# A minibinder on the loops and helices of a DJ-1/PfpI protein

The surface this binder covers is made largely of loops, flanked by helices and a short stretch of strand, with aromatic rings and prolines lying among charged side chains. It belongs to a bacterial DJ-1/PfpI domain-containing protein.

Target sequence: MKPLRQIAFVLEDFALQSPAQQLLDRFLLGYRRAGAFHKLDGLRVTAARAGDFLSPSAALLQMRANKAGLQLTDLPTALRDADAIVIVPRANSVAPVEAQLTAALTHAKRGASCFVFGALAANLAAARTFAALAAARQVTLASGTVLPTTWRLPQIDLPPQARVDEALIVVQGASPLAELHALDGLLPVLERRAGGERGVRQVKFLSGRELWRAGDRREWSWPLLSAALSRSDSPQGDAILDGRTQDLVGLGLVPKLATNPRGWLLEHTDGVRTTLLVLDGVVADFNFAVRLADGSNLSAQLFRAPVPGQEHYSQLAAALEDFFRTGTPPWPAQCSLLTAGLLDACRQTAAQPSVWLRTPELSFR

Starting minibinder, 80 residues: MKRREFTGYIPEELLDDLIDHPEKVKAYFKEKFGLDITDEELAEAMKYLRALKRGLPFSLRFRDGSKVYLAVKDPLSEKQ

Folding the sequences together gives this model.
């Protein structure tokens, strides 16, 4: 167990309901854990602003300093004695926080743990550079969102050494973070498979009618989409009839409901194929399904609690507290690297829809 | 029938009181959310309230597709 006396936050904003506000307040004020309110007595919370805040964020953050013991300082002072560092981007931003991470690794003390909310970097090469810098300074580095740590409904995981044939995640499309959420929700689940994650060798973008035609050609699985959708708590349109969710796939309703449907096919180096679907108009939540080699399916919702409570941040806070006390990242480090590289690959595929982009750099031994 | 989604905070003391006094629960849901719940729905509400006390993350869903999500009030909710 590592001593945890101080956590430092590096913030781009502090808007109500933002990741920054939700995470910082949980360490500063406490959070519910295992059915009881959990305070981190004796923990010092420091924070540094990354750039100028707009007035509402500045006032909210100052209130924590004035009334709750938050210590607002410059970045070197905030980090000098910190056992843990949390870097949080502006809410709903896909922009990486690479300048903030560079500064944090420059000032971090030896042995600190560092978490980046969101993607670690803009691409794989940058992510690897940060991993190497962190290692050189003996800082343990991880990145991700709320999805790897939130509740699964039902609470399932892959059996140890599971052999996976195919996987699919379907996510809401109302957020600029949909691609990040799809990757960050599914990749940690798949890491548990036999052989672990060894990388992705190619990626293809599909949208509109071609997305449906690809499914009809069995390039991705309509049955897996049906299994994932069966877990949704927010089906859209005429999905509920007499209090029962309809079979949207079997009734042919998905193409009729979906607005600007898009997705990516990923071919993993071990032969597994995964499908990321962004289906605005069909669901307003996050659901996945996995087909195992024995033909059985596993499926679950990745639950996000609504505003204002957003208790999935308590699940993340608990995982981060454990990370900070043990030095063990909440998920394998390669998930953070692969997510950064795949986000970049997904962005690149938009330039040539329906064409495979080869990604040999996303192979991990 | 239109689906309705309700959210809100519940003080822990009130949550404990409702768990101990199920006869108050229908009035609570009516006053807070405008929901007239049935005896079958009360049984499900009691399961939900006990799960919420344990920190388990469920929504209470009704037959018309409406759902309620409660968060236990804490110092975090007072700072928002």
């Amino acid at each position: 167990m590592k001593p945890l006396r101080q956590i430092a936050f590096v913030l781009e904003d502090f808007a109500l309901q933002s990741p920054a506000q939700q995470l910082l307040d949980r360490f500063l004020l406490g959070y519910r854990r295992a059915g009881a309110f959990h305070k981190l007595d004796g923990l010092r919370v420091t924070a540094a602003r990354a750039g100028d805040f707009l007035s509402p964020s500045a006032a909210l953050l100052q209130m924590r300093a004035n009334k709750a013991g938050l210590q607002l300082t410059d970045l070197p002072t905030a980090l000098r004695d910190a056992d843990a560092i949390v870097i949080v981007p502006r809410a709903n931003s896909v922009a990486p926080v690479e300048a903030q991470l560079t500064a944090a690794l420059t000032h971090a003390k030896r042995g600190a743990s560092c978490f980046v909310f969101g993607a670690l970097a803009a691409n794989l090469a940058a992510a690897r550079t940060f991993a190497a810098l962190a290692a050189a300074r003996q800082v343990t580095l991880a990145s991700g969102t709320v999805l790897p740590t939130t509740w699964r409904l039902p609470q399932i995981d892959l059996p140890p050494q599971a052999r996976v044939d195919e996987a699919l995640i379907v996510v809401q499309g109302a957020s600029p973070l949909a691609e990040l959420h799809a990757l960050d929700g599914l990749l940690p689940v798949l890491e548990r498979r036999a052989g672990g994650e060894r990388g992705v060798r190619q990626v293809k973008f599909l949208s509109g009618r071609e997305l449906w035609r690809a499914g009809d050609r069995r390039e991705w699985s309509w049955p897996l989409l049906s299994a994932a959708l069966s877990r949704s708590d927010s089906p859209q349109g005429d999905a509920i009839l007499d209090g029962r969710t309809q079979d949207l796939v079997g009734l042919g309703l998905v193409p009729k409901l979906a607005t600007n449907p898009r997705g990516w096919l990923l071919e993993h180096t071990d032969g597994v194929r995964t499908t990321l679907l962004v289906l605005d108009g069909v669901v307003a939540d996050f659901n996945f399904a996995v087909r195992l080699a024995d033909g059985s399916n596993l499926s679950a919702q990745l639950f996000r609690a609504p505003v204002p409570g957003q208790e999935h941040y308590s699940q993340l806070a608990a995982a981060l507290e454990d990370f900070f006390r043990t030095g063990t990242p909440p998920w394998p480090a390669q998930c953070s690297l692969l997510t950064a590289g795949l986000l970049d690959a997904c962005r690149q595929t938009a330039a040539q829809p329906s064409v495979w982009l080869r990604t040999p750099e996303l192979s991990f031994r | 029938m239109k689906r309705r989604e309700f959210t809100g905070y519940i003080p822990e003391e009130l949550l404990d009181d409702l768990i101990d006094h199920p006869e108050k629960v229908k009035a609570y849901f009516k006053e807070k959310f405008g929901l007239d719940i049935t005896d079958e729905e009360l049984a499900e509400a009691m399961k939900y309230l006990r799960a919420l006390k344990r920190g388990l993350p469920f929504s209470l869903r009704f037959r018309d597709g409406s759902k309620v999500y409660l968060a236990v009030k804490d110092p975090l909710s007072e700072k928002q």

All structures and outcomes here are computed, and none has been confirmed by experiment. Each trial makes substitutions in the baseline, the best binder so far, and is compared with it.

## The binder's tail and the target's helices

Trial 1. What does K79L, in the binder's tail, do?

Prediction: It is strongly favored by the calculation and enters the baseline. Lys79 only grazes the target's Met63 and Lys67, whereas Leu79 rests against the target's Leu29 and Arg64. Leucine probably suits this patch by offering a nonpolar surface without bringing positive charge near basic residues.

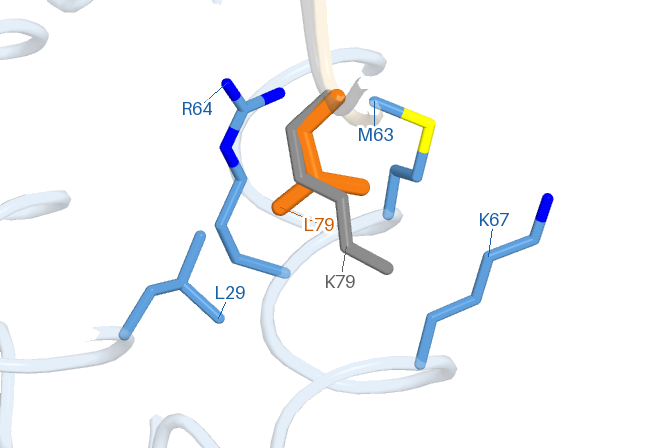
K79L with target Leu29, Met63, Arg64 and Lys67; the old side chain is gray, the new one orange and the target's residues blue. Here and below, any dashes link polar atoms that lie close in one sampled model; the description keeps to bonds found in a majority of the models.

Trial 2. What follows from Y9R, in the first strand, together with L79F?

Prediction: Predicted binding is far weaker, and the baseline stands. The pair replaces the tyrosine lying on target Pro308 and the leucine beside target Leu29. The variant cannot be placed reliably, so its contacts offer no explanation.

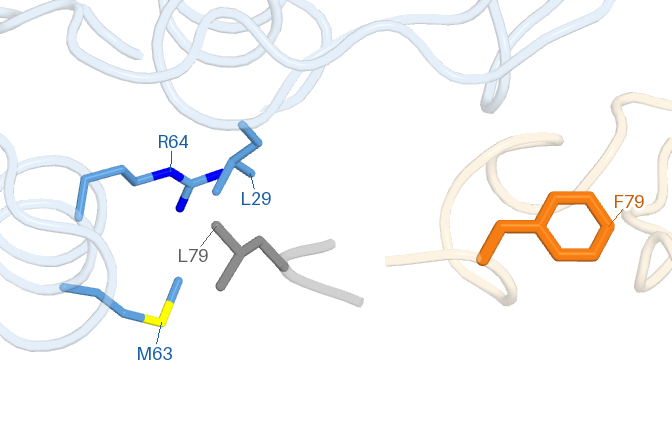
L79F, laid onto the earlier pose, with target Leu29, Met63 and Arg64.

## Around the target's Asp233 and Phe303

Trial 3. How do L14E, in the first helix, and S59H, in a loop, fare?

Prediction: The calculation favors the pair, and both are carried forward. His59 keeps serine's hydrogen bond to target Asp233, adds one to target Gln301, and lies against the target's Leu153, Asp233 and Phe303. Position 14 makes no lasting contact either way, so the larger polar ring is the likelier cause, though it is not tested alone.

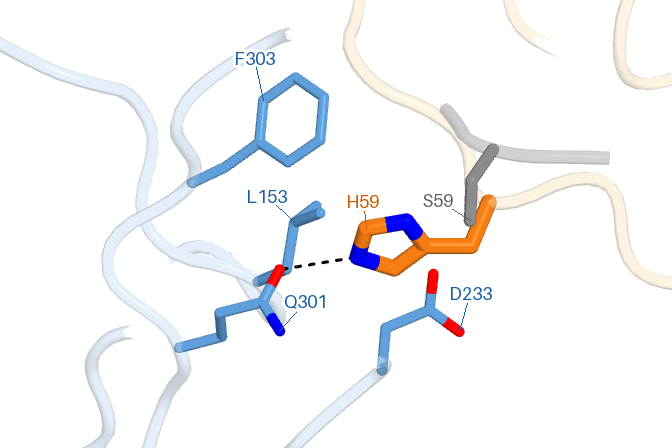
S59H with target Leu153, Asp233, Gln301 and Phe303.

Trial 4. What happens when F62Y adds a hydroxyl in the second strand?

Prediction: Predicted binding is weaker, so Phe62 stays. Neither ring steadily touches the target. Elsewhere, His59 loses target Leu153 and Gln301, and Leu79 loses a contact with target Met63, suggesting an indirect effect.

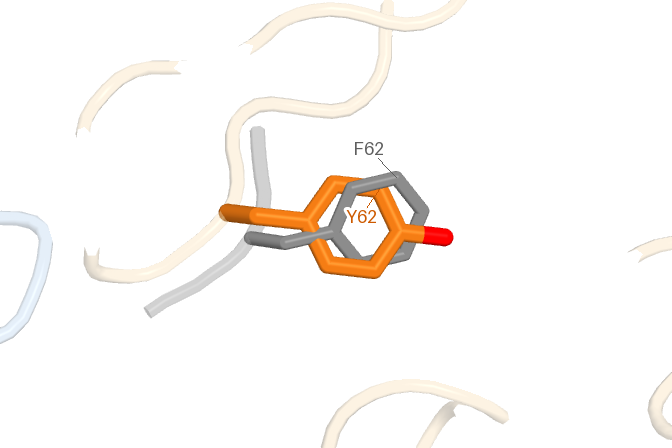
F62Y, with no target residue close enough to draw.

Trial 5. What about P57V, in a loop, with Y69W, in the third strand?

Prediction: The pair is strongly disfavored and is dropped. Tyr69 contacts the target's Phe303, Ala305, Pro306 and Glu311, hydrogen-bonding to the last. Tryptophan, bulkier and without a hydroxyl, retains only Phe303 and Pro306. Val57 keeps proline's contact with target Trp151 but trades target Leu153 for Glu311. Either substitution could spoil the fit.

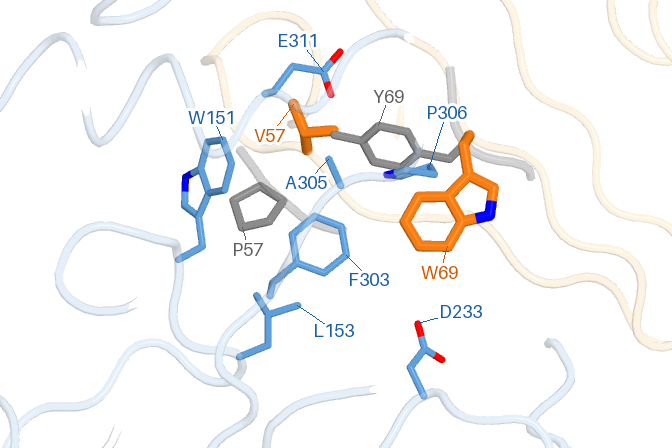
Y69W and P57V with target residues including Trp151, Phe303, Pro306 and Glu311.

Trial 6. How does M1L, at the amino terminus, compare?

Prediction: The calculation is about neutral, and Met1 remains. Methionine merely brushes target Gly237 and leucine finds no stable partner, so little seems to be at stake.

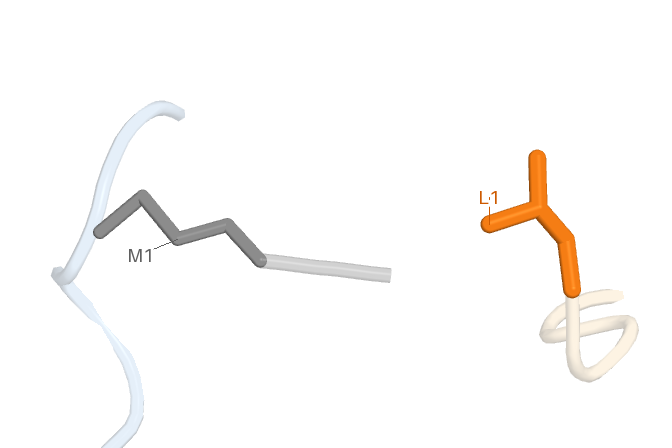
M1L, with the old binder laid onto the new pose and no target residue near enough to draw.

Trial 7. What comes of K53E, in the third helix, with K67R, in the third strand?

Prediction: Predicted binding is much weaker, and neither is kept. The binder's Lys67 forms a salt bridge with target Asp233 and a hydrogen bond to its backbone. Arginine keeps only the hydrogen bond, so geometry may matter as well as charge. Position 53 skims target Gly35 in both designs, but its charge reversal could contribute.

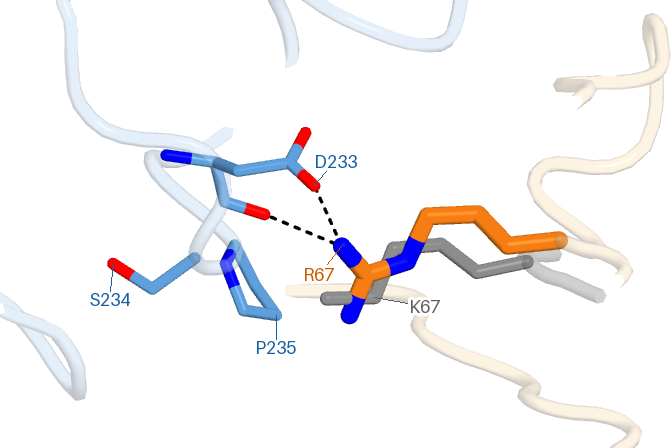
K67R with target Asp233, Ser234 and Pro235.

## The first strand and the target's proline-rich loop

Trial 8. What is the effect of Y9I with E12Q, in the first helix?

Prediction: Predicted binding is essentially unchanged, and the baseline holds. Ile9 covers target Pro308 as tyrosine does, while Gln12 replaces the salt bridge to target Arg32 with a hydrogen bond. His59 again loses target Leu153 and Gln301, which suggests those contacts are dispensable.

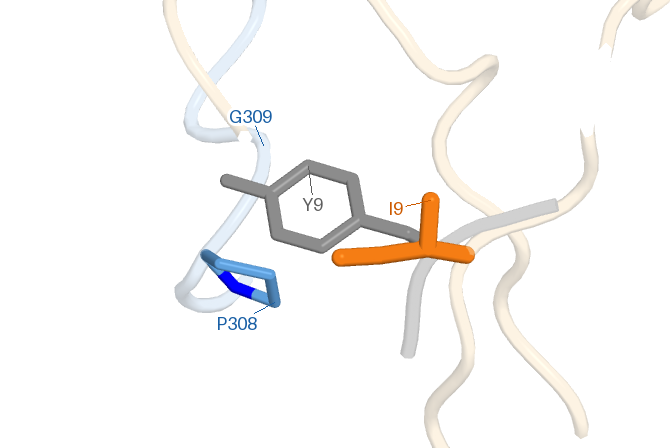
Y9I with target Pro308 and Gly309.

Trial 9. How do T7V, in the first strand, and R54K, in the third helix, perform?

Prediction: Predicted binding is stronger, and both join the baseline. Position 7 still sits on target Pro306, and position 54 still hardly reaches target Ala34 and Gly35. Valine's methyl may suit the proline ring better than threonine's hydroxyl, though neither substitution is isolated. Elsewhere, the binder's Tyr9 and Lys67 gain hydrogen bonds to the target's Gly309 backbone and Ser234, respectively, and binder Ala71 meets target Glu311.

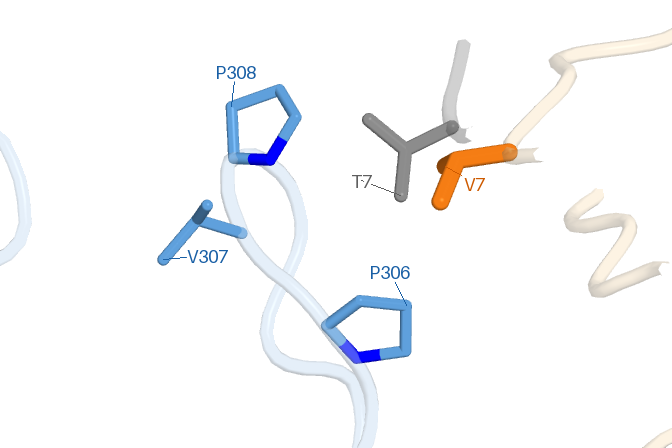
T7V with target Pro306, Val307 and Pro308.

## The binder's loops and their neighbours

Trial 10. What do the loop substitutions L56V and L76I do?

Prediction: They make little difference to the calculation and are not adopted. Position 56 stays at the fringe of target Trp151. Ile76 keeps leucine's contacts with the target's Asp25, Arg26 and Leu29, apparently enough despite losing target Tyr31.

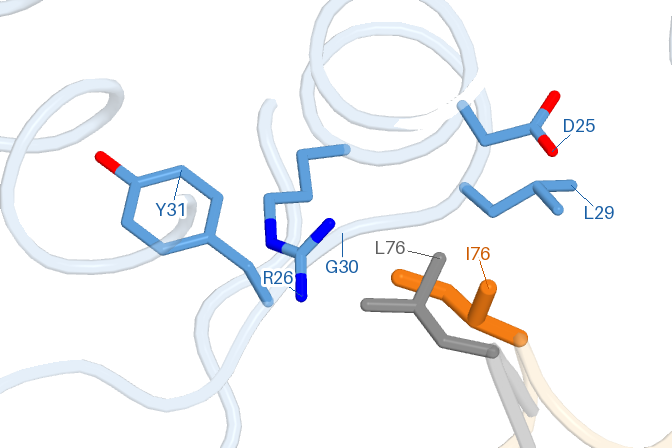
L76I with target Asp25, Arg26, Leu29, Gly30 and Tyr31.

Trial 11. What results from E12D with P57L?

Prediction: The calculation strongly disfavors them, leaving the baseline in place. The shorter Asp12 preserves the salt bridge to target Arg32, although binder Lys53 now brings a like charge near that arginine. Pro57 touches both Trp151 and Phe303 of the target, while leucine reaches only Trp151. Proline's compact, rigid ring may fit these aromatics better.

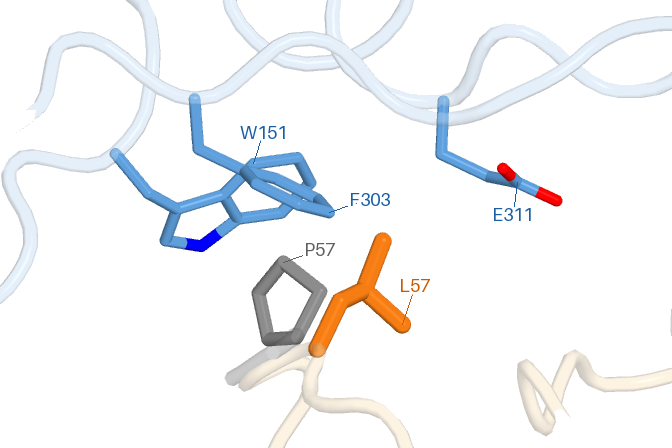
P57L with target Trp151, Phe303 and Glu311.

Trial 12. How does Y9K combine with P57T?

Prediction: Predicted binding falls sharply, and both are discarded. The binder shifts position, and neither new residue holds a contact. Losing Tyr9's hold on target Pro308 and Gly309, along with Pro57's on target Trp151 and Phe303, plausibly unseats it.

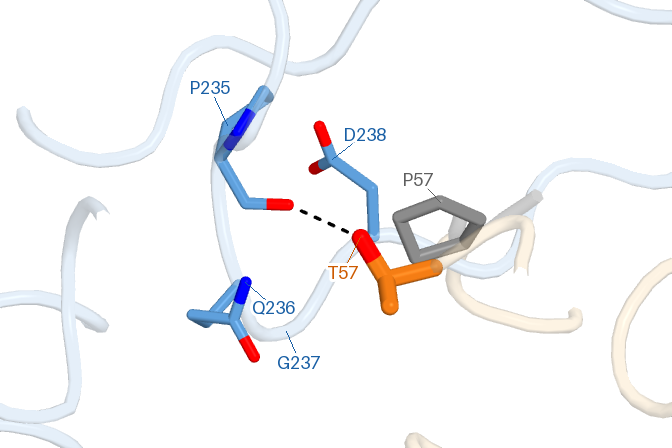
P57T, with the old binder laid onto the new pose, beside target Pro235, Gln236, Gly237 and Asp238.

Trial 13. What happens with D74Y and L76M in the tail?

Prediction: This pair is heavily disfavored and is not retained. In the baseline, Asp74 leans on target Phe37, and Leu76 nestles among the target's Asp25, Arg26, Leu29 and Tyr31. No trustworthy arrangement emerges for the variant, so the cause remains open.

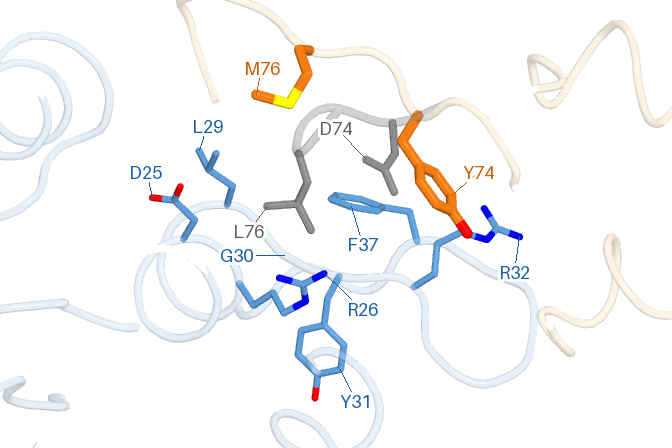
L76M and D74Y, laid onto the earlier pose, with target residues including Arg26, Leu29, Tyr31 and Phe37.

Trial 14. What about Y9K with Q80A, at the carboxyl terminus?

Prediction: Predicted binding is far weaker, so the baseline stays. Lys9 loses tyrosine's contacts with target Pro308 and Gly309. Ala80 lacks Gln80's backbone hydrogen bond to target Arg64, and binder Lys67 loses its salt bridge to target Asp233. Every variant with a positive residue at position 9 fares poorly, suggesting a need for nonpolar surface, although each carries another substitution.

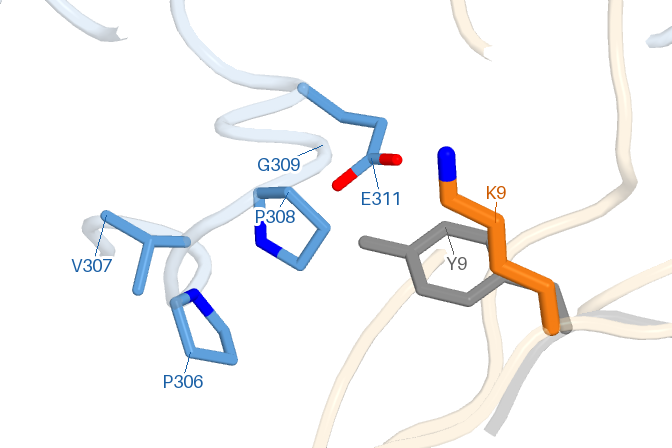
Y9K with target Pro306, Val307, Pro308, Gly309 and Glu311.

Trial 15. What does removing a loop side chain with L56G do?

Prediction: The calculation shows no clear preference, and Leu56 remains. Leucine and glycine alike only graze target Trp151, so this side chain seems to contribute little.

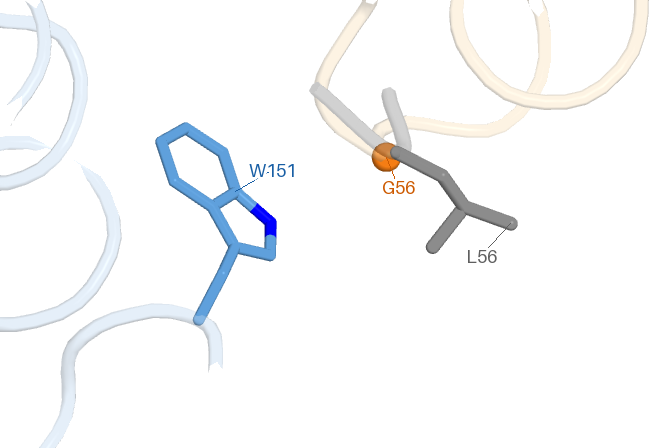
L56G with target Trp151.

## The whole interface

The best design carries T7V, L14E, R54K, S59H and K79L. Its predicted binding is far stronger than the starting design's, and its interface is modelled with confidence.

Final sequence: MKRREFVGYIPEEELDDLIDHPEKVKAYFKEKFGLDITDEELAEAMKYLRALKKGLPFHLRFRDGSKVYLAVKDPLSELQ

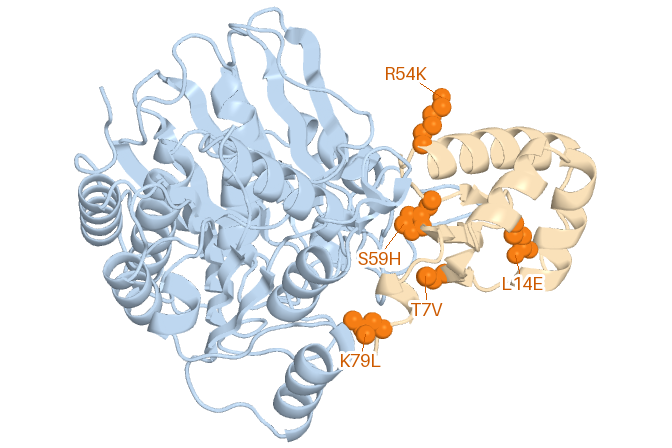
The final complex, with the target pale blue, the binder pale orange and side chains that differ from the start as orange spheres.

The predictions favor aliphatic side chains in the binder's tail, around target Leu29. Leucine at 79 is the only gain traced to a single substitution, and position 76 accepts leucine or isoleucine. Along the target's prolines, they favor valine at binder position 7 and tyrosine or isoleucine at 9.

In the centre, the favored design sets Pro57 against target Trp151 and Phe303, Tyr69 with a hydrogen bond to target Glu311, and His59 and Lys67 around target Asp233. Target Arg32 appears to accept glutamate or glutamine at binder position 12, while binder positions 1 and 56 tolerate the changes tried.

The calculation argues against tyrosine at binder position 62. On the less certain evidence of paired substitutions, it also argues against positive charge at 9, replacing Pro57, enlarging Lys67 or Tyr69, and placing aromatic rings at 74 or 79.